A binder at this site on the Streptomyces NifU family protein had to cover exposed nonpolar side chains while accommodating the glutamates, aspartates and arginines among them, on a surface made mostly of helices and loops. All structures and binding outcomes described here were computed, and no affinity measurement supports them.

The target sequence was: MSATTTARPVTAEETGRRIEEVLDRLTALGNPAAVTAAEELVRSLMDFYGSGLARTLHLLSTTPGEPLPRLLGDELVASLLVLHDLHPEDRDTRIRRALDSVREHDLDVVGFDEDSGTLTLRAATSGGCGCGSGTGAREAAQAALLCFAPEVTAVEVEQAPTLLQIGPASTGAR

The starting design, a helical minibinder of 77 residues, was: SREVILTLLLISRRAIRGIEAANGDKEKAYKIMVEAMQEMRKVIKDNADKMTDDEKKDMKFLFMVHAFRLQAAVKKQ

In silico complex, binder last:
């Protein structure tokens, strides 16, 4: 592990941790001019990198072989695109990408409350043991959604309806 | 704005402390994270009419930074 310090990709989590350390230092200085200068620096860098990302997306969108879908599905790349308002897909598609990245949990969208930022999901199987009712599924979905659709701030996973699906046979006759 | 920046930082720090104090209780840690993220969104929304478009971009960036850090703290539980 870890021989290549300059080639190692930075994760969004590591970036967040480092930024918190810088914010702690700026706060400890007690100097409002320093905070203002830091904001201006970050804004300038974000504008420059955002322009580069926009140009990259444009060039890729005109490139044979369809490389763009692979980029749109990468968590780090997607989080940068969303941050810059450059991700070309709408929220519902980005939510789907996040859920596809945790496909083993087999989650369906029930609905999204824009006011609270709560996405309600349903596991395909009612969980009696916790395998499909939110013990890791919710956390896994939350992590993926932060990268693809940060509009989602909370995830709730419903159990399958407890109505027992009486009536129409659940056999292939349907 | 600097007031919003400091408020988000305080919300984040309180949440980090609470998540660490959850001591392996993943459900409690998750709920603390969600409450903090919702609180930060509300602070930004309640102050949006006092911010320029550039300041709103700054607050979106800062929100995502805090959210990633909270998520990492929950994962360590």
């Amino acid at each position: 592990m870890s021989a290549t310090t300059t080639a190692r990709p930075v994760t969004a989590e590591e970036t967040g941790r480092r930024i918190e350390e810088v914010l702690d230092r700026l706060t400890a200085l007690g100097n409002p001019a320093a905070v203002t200068a830091a904001e201006e620096l970050v804004r300038s860098l974000m504008d420059f990198y955002g322009s580069g990302l926009a140009r990259t997306l444009h060039l890729l969108s005109t490139t044979p072989g369809e490389p763009l879908p692979r980029l749109l599905g990468d968590e780090l790349v997607a989080s940068l695109l969303v941050l810059h308002d450059l991700h070309p897909e709408d929220r519902d598609t980005r939510i789907r990408r996040a859920l596809d990245s945790v496909r083993e949990h087999d989650l369906d969208v029930v609905g999204f409350d824009e006011d609270s930022g709560t996405l309600t999901l349903r596991a395909a199987t009612s969980g009696g043991c916790g395998c499909g009712s939110g013990t890791g599924a919710r956390e896994a979905a939350q992590a993926a959604l932060l990268c693809f659709a940060p509009e989602v701030t909370a995830v709730e996973v419903e159990q399958a309806p407890t109505l027992l699906q009486i009536g129409p046979a659940s056999t292939g006759a349907r | 704005s600097r007031e919003v920046i400091l408020t988000l930082l305080l919300i984040s720090r309180r949440a980090i402390r609470g998540i660490e104090a959850a001591n392996g209780d993943k459900e409690k840690a998750y709920k603390i994270m969600v409450e903090a993220m919702q609180e930060m969104r509300k602070v930004i929304k309640d102050n949006a009419d006092k911010m320029t478009d550039d300041e709103k971009k700054d607050m979106k960036f800062l929100f995502m930074v805090h959210a990633f850090r909270l998520q990492a703290a929950v994962k360590k539980q």

Each design made one replacement in the template, meaning the best design up to that point, and was compared with it.

R2V, in the binder's first helix, left predicted affinity about the same. The arginine had only grazed the target's Pro32, and valine brushed Pro32 and Thr36 just as lightly, so little was exchanged. The starting design remained the template.

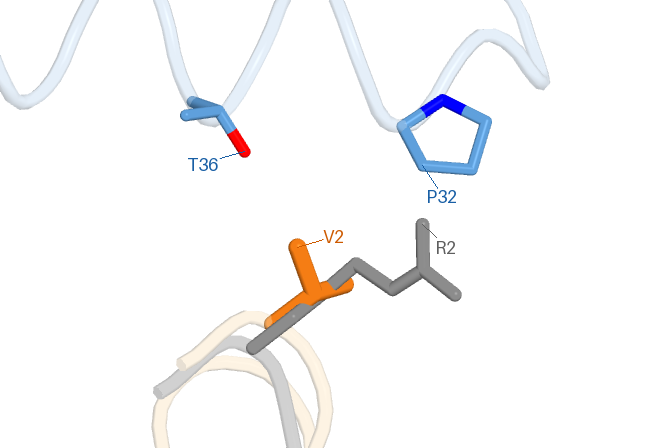
R2V is shown near target Pro32 and Thr36, with the old side chain in gray, the new one in orange and target residues in blue. Throughout, dashed lines are the polar contacts of just the one model drawn; some don't hold up in repeat predictions, and the text doesn't count them.

E35K, in the second helix, made no appreciable difference to predicted binding. Neither side chain held a steady contact with the target, which probably explains why the charge reversal was tolerated. The replacement was not kept.

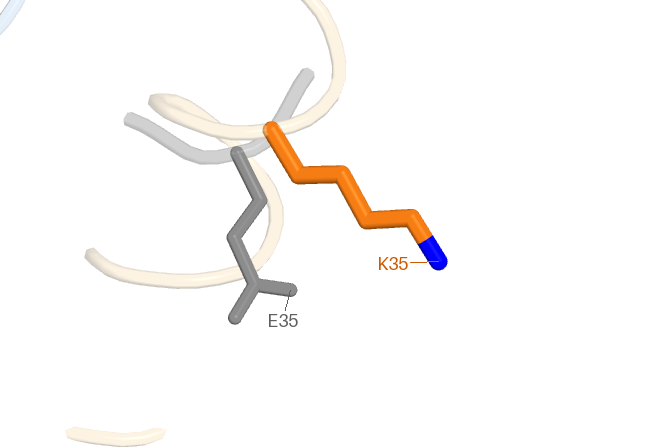
E35K is shown with no target residue close enough to be drawn.

With F63R, in the third helix, predicted affinity held level. Phenylalanine had only skimmed the target's Pro150 and Thr153, whereas arginine hydrogen-bonded to the Pro150 backbone. However, binder Lys60 lost its hydrogen bond to target Val82 and its salt bridge to Asp85. Gains and losses may have cancelled, and Phe63 stayed.

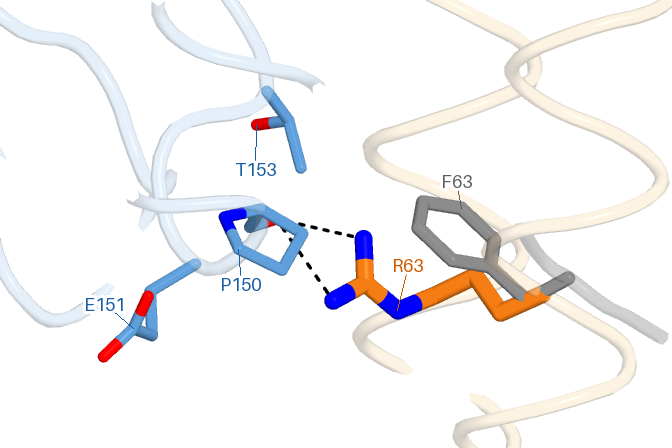
F63R is shown beside target Pro150, Glu151 and Thr153.

R13K, in the first helix, was predicted to boost binding. Both side chains formed a salt bridge with the target's Asp24, so that contact alone did not explain the gain. Elsewhere, binder His66 settled against target Glu20, and binder Phe68 took over from Ala72 in touching target Glu13. This design became the template.

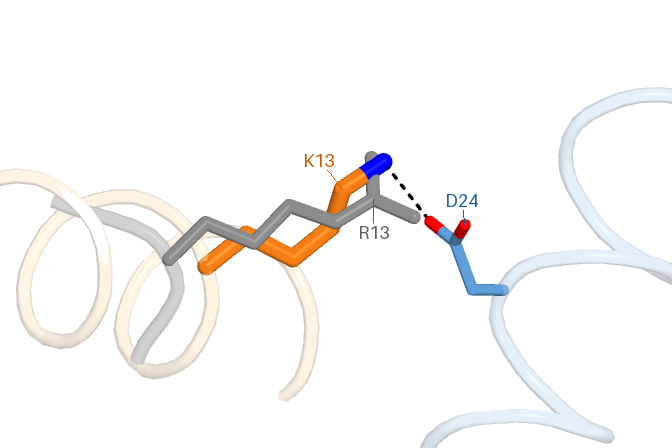
R13K is shown with target Asp24.

F68H, in the third helix, decreased predicted affinity. Phenylalanine had rested against the target's Ala12, Glu13, Leu146 and Cys147, and histidine lost the Cys147 contact. Its smaller, more polar ring probably suited this largely nonpolar patch less well. The template kept Phe68.

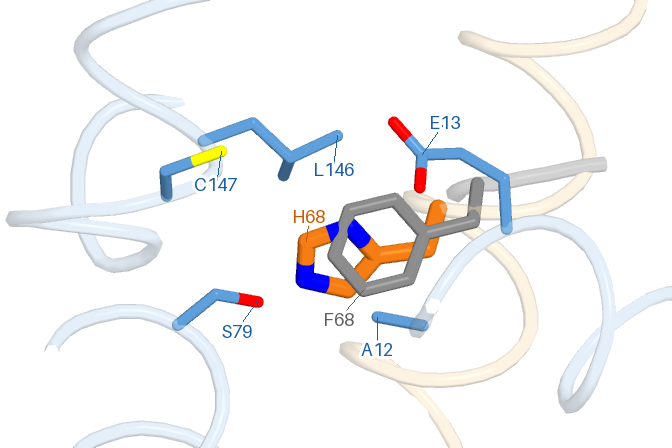
F68H is shown among target Ala12, Glu13, Ser79, Leu146 and Cys147.

After L6T, in the first helix, predicted binding was essentially unchanged. Leucine had made only a glancing contact with the target's Thr27, so threonine's lack of a steady contact apparently cost little. Leu6 was retained.

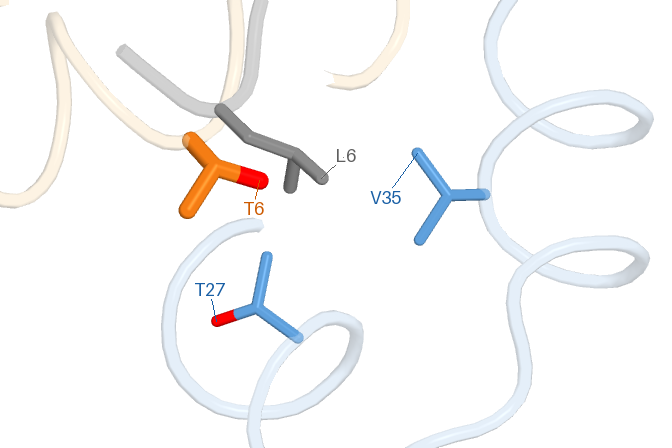
L6T is shown near target Thr27 and Val35.

K60E, in the third helix, was predicted to diminish binding. Lysine had lain against the target's Val82 and donated a hydrogen bond to its backbone, while glutamate made no lasting contact. A carboxylate cannot donate that bond, and it may also have been repelled by the target's nearby Asp85. Lys60 stayed.

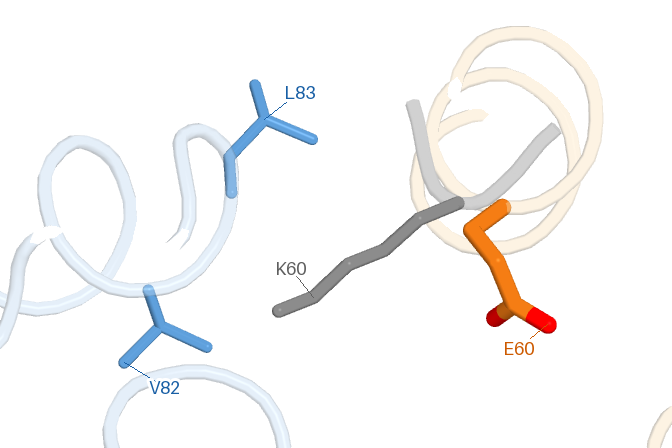
K60E is shown beside target Val82 and Leu83.

M64S, one turn along the same helix, lowered predicted affinity and was set aside. Methionine had fitted against the target's Leu83 and Pro150, but serine scarcely reached Leu83. The short, polar side chain probably left this hydrophobic surface poorly covered.

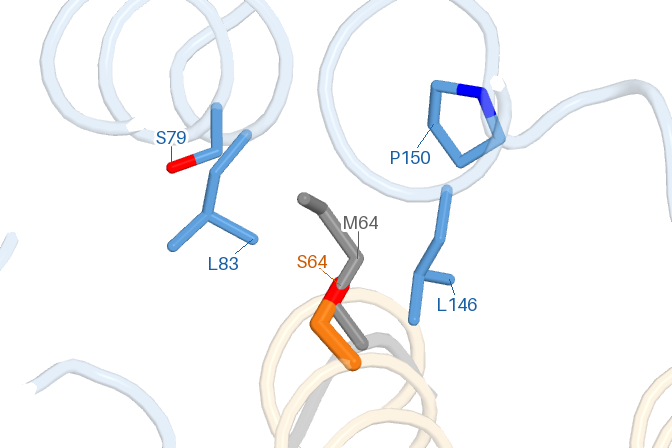
M64S is shown with target Ser79, Leu83, Leu146 and Pro150.

With R69S, also in the third helix, predicted affinity increased greatly. Arginine had formed a salt bridge with the target's Glu20, but it had also pressed against the target's Arg17. Serine touched Glu20 and hydrogen-bonded to it without contacting Arg17. Removing a bulky positive group from beside another plausibly outweighed the lost salt bridge. Contacts also shifted elsewhere, with binder Leu6 now resting on target Thr27, for example. This design became the template, carrying Lys13 and Ser69.

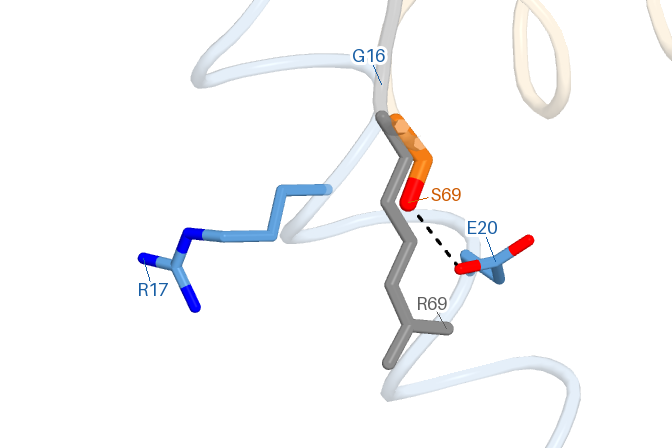
R69S is shown facing target Gly16, Arg17 and Glu20.

K13W, in the first helix, diminished predicted binding. Lysine's packing and salt bridge with the target's Asp24 disappeared, and tryptophan found no steady partner. Since arginine had also made the bridge, the position appeared to favor a positive charge, with lysine the preferred form. Lys13 remained.

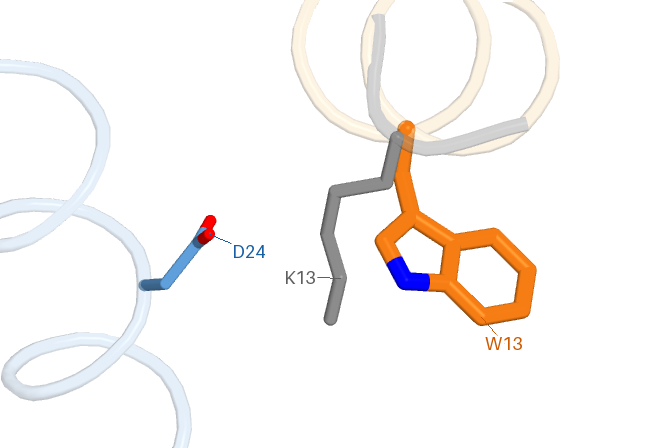
K13W is shown with target Asp24.

F68V, in the third helix, brought a large decrease in predicted affinity. Like histidine, valine still touched the target's Ala12, Glu13 and Leu146 but missed Cys147. Because valine is nonpolar, the result suggested that hydrophobicity alone was insufficient and that the reach of the phenyl ring mattered too. Phe68 was kept.

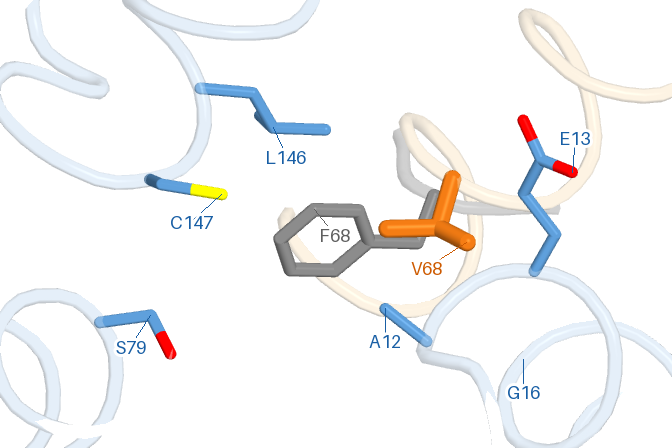
F68V is shown among target Ala12, Glu13, Gly16, Ser79, Leu146 and Cys147.

K75F, near the end of the third helix, had little effect on predicted binding. Lysine had formed a salt bridge with the target's Glu13, whereas phenylalanine lay against Glu13 and Ala143. Added packing may have offset the lost charge pair. The template was left as it was.

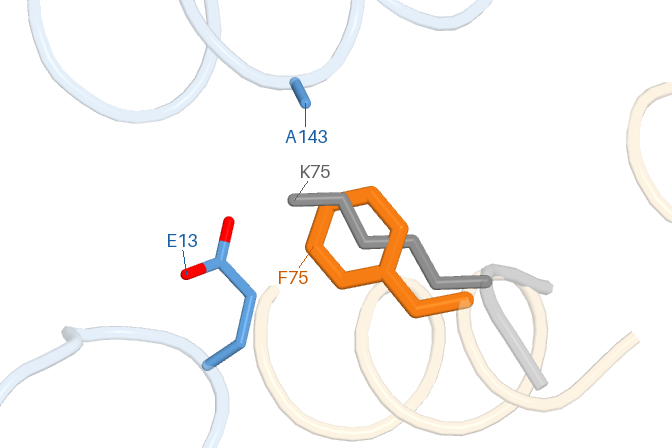
K75F is shown beside target Glu13 and Ala143.

V34S, in the second helix, increased predicted affinity. Both residues sat against the target's Ala154, so the local contact offered no clear reason. New hydrogen bonds joined binder Glu27 to target Thr135 and binder Gln38 to the backbone of target Ser116, while one between binder Arg41 and target Thr153 was lost. The smaller side chain may have let the helix seat differently. Ser34 joined the template.

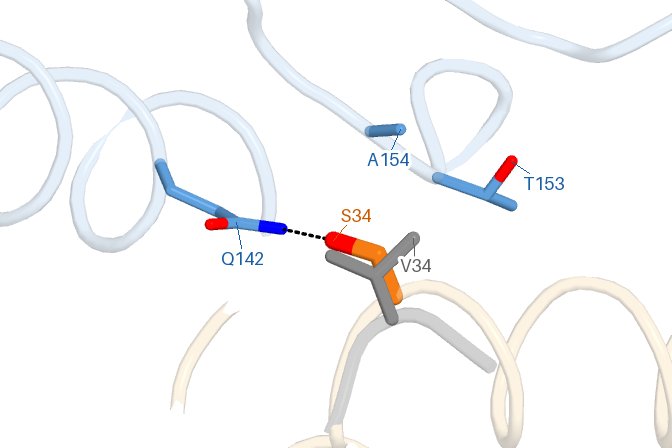
V34S is shown near target Gln142, Thr153 and Ala154.

H66V, in the third helix, was predicted to weaken binding. Histidine had leaned on the target's Glu20 and hydrogen-bonded to it. Valine hardly reached that residue, and its side chain cannot form hydrogen bonds, so the carboxylate probably lost a useful partner. His66 stayed.

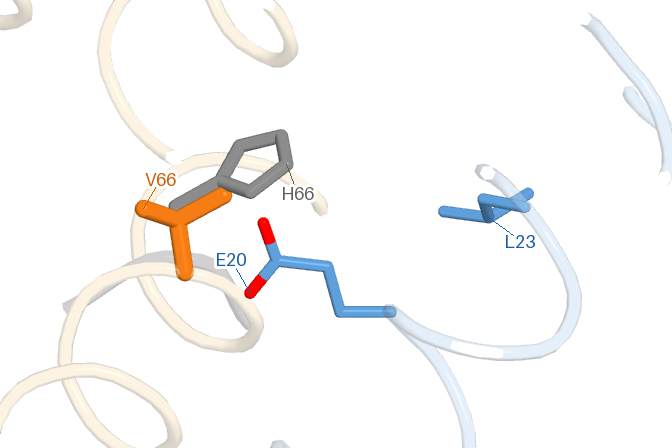
H66V is shown with target Glu20 and Leu23.

With S69D, in the same helix, predicted affinity fell. Aspartate touched the target's Gly16, Arg17 and Glu20, but it replaced serine's hydrogen bond to Glu20 with a nearby negative charge. Together with the arginine result, this suggested that either charge met an unfavorable neighbor here, which a small neutral hydroxyl avoided. Ser69 was retained.

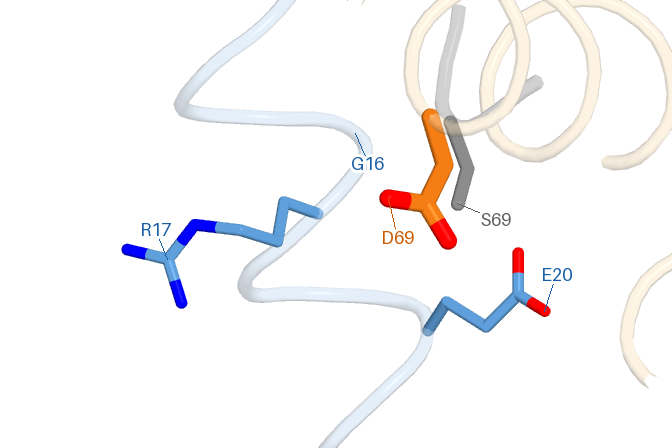
S69D is shown facing target Gly16, Arg17 and Glu20.

F61I, in the third helix, reduced predicted binding and was not adopted. Phenylalanine had spanned the target's Val42, Met46 and Leu83, whereas isoleucine reached only the last two. The smaller, branched side chain seemed unable to cover the whole patch.

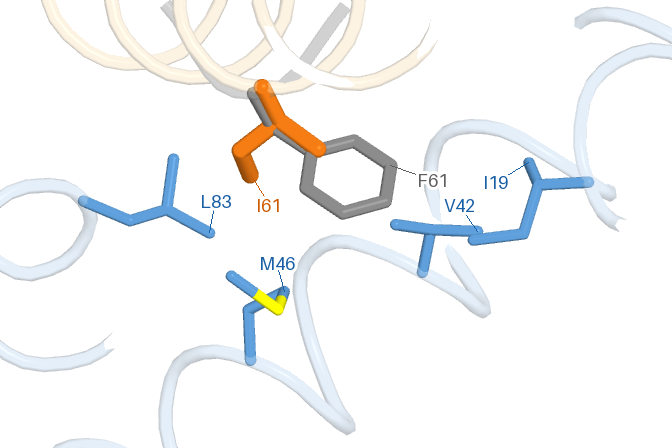
F61I is shown among target Ile19, Val42, Met46 and Leu83.

The best design overall combined R13K, V34S and R69S. It was predicted to bind far better than the starting design, and its interface was modelled with confidence. Its sequence was: SREVILTLLLISKRAIRGIEAANGDKEKAYKIMSEAMQEMRKVIKDNADKMTDDEKKDMKFLFMVHAFSLQAAVKKQ

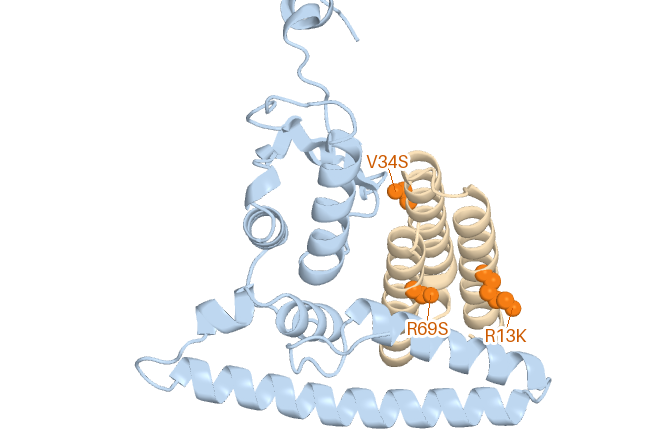
The final complex is shown with the target in pale blue, the binder in pale orange and the side chains changed by R13K, V34S and R69S as orange spheres.

The predictions favored a binder whose third helix laid large nonpolar side chains across the target's hydrophobic surface. Binder Phe61 covered target Val42, Met46 and Leu83; binder Met64 covered target Leu83, Leu146 and Pro150; and binder Phe68 reached from target Ala12 to Cys147. Every smaller or more polar replacement tried at these positions lowered predicted affinity.

Around that core, the predictions favored closely matched polar groups. Binder Lys13 paired with target Asp24, and binder Lys60 with the target's Val82 backbone and Asp85. The target's Glu20 was best served by hydrogen bonds from histidine at binder position 66 and a small, uncharged serine at 69. Serine was also preferred to valine at binder position 34, for less certain reasons, while positions 2, 6, 35, 63 and 75 each tolerated the one replacement tried. The changes to avoid, on these predictions, were shrinking the nonpolar core, removing the positive charge at 13 or 60, giving up the hydrogen bond at 66, and placing a charged side chain at 69 beside the target's Arg17 and Glu20.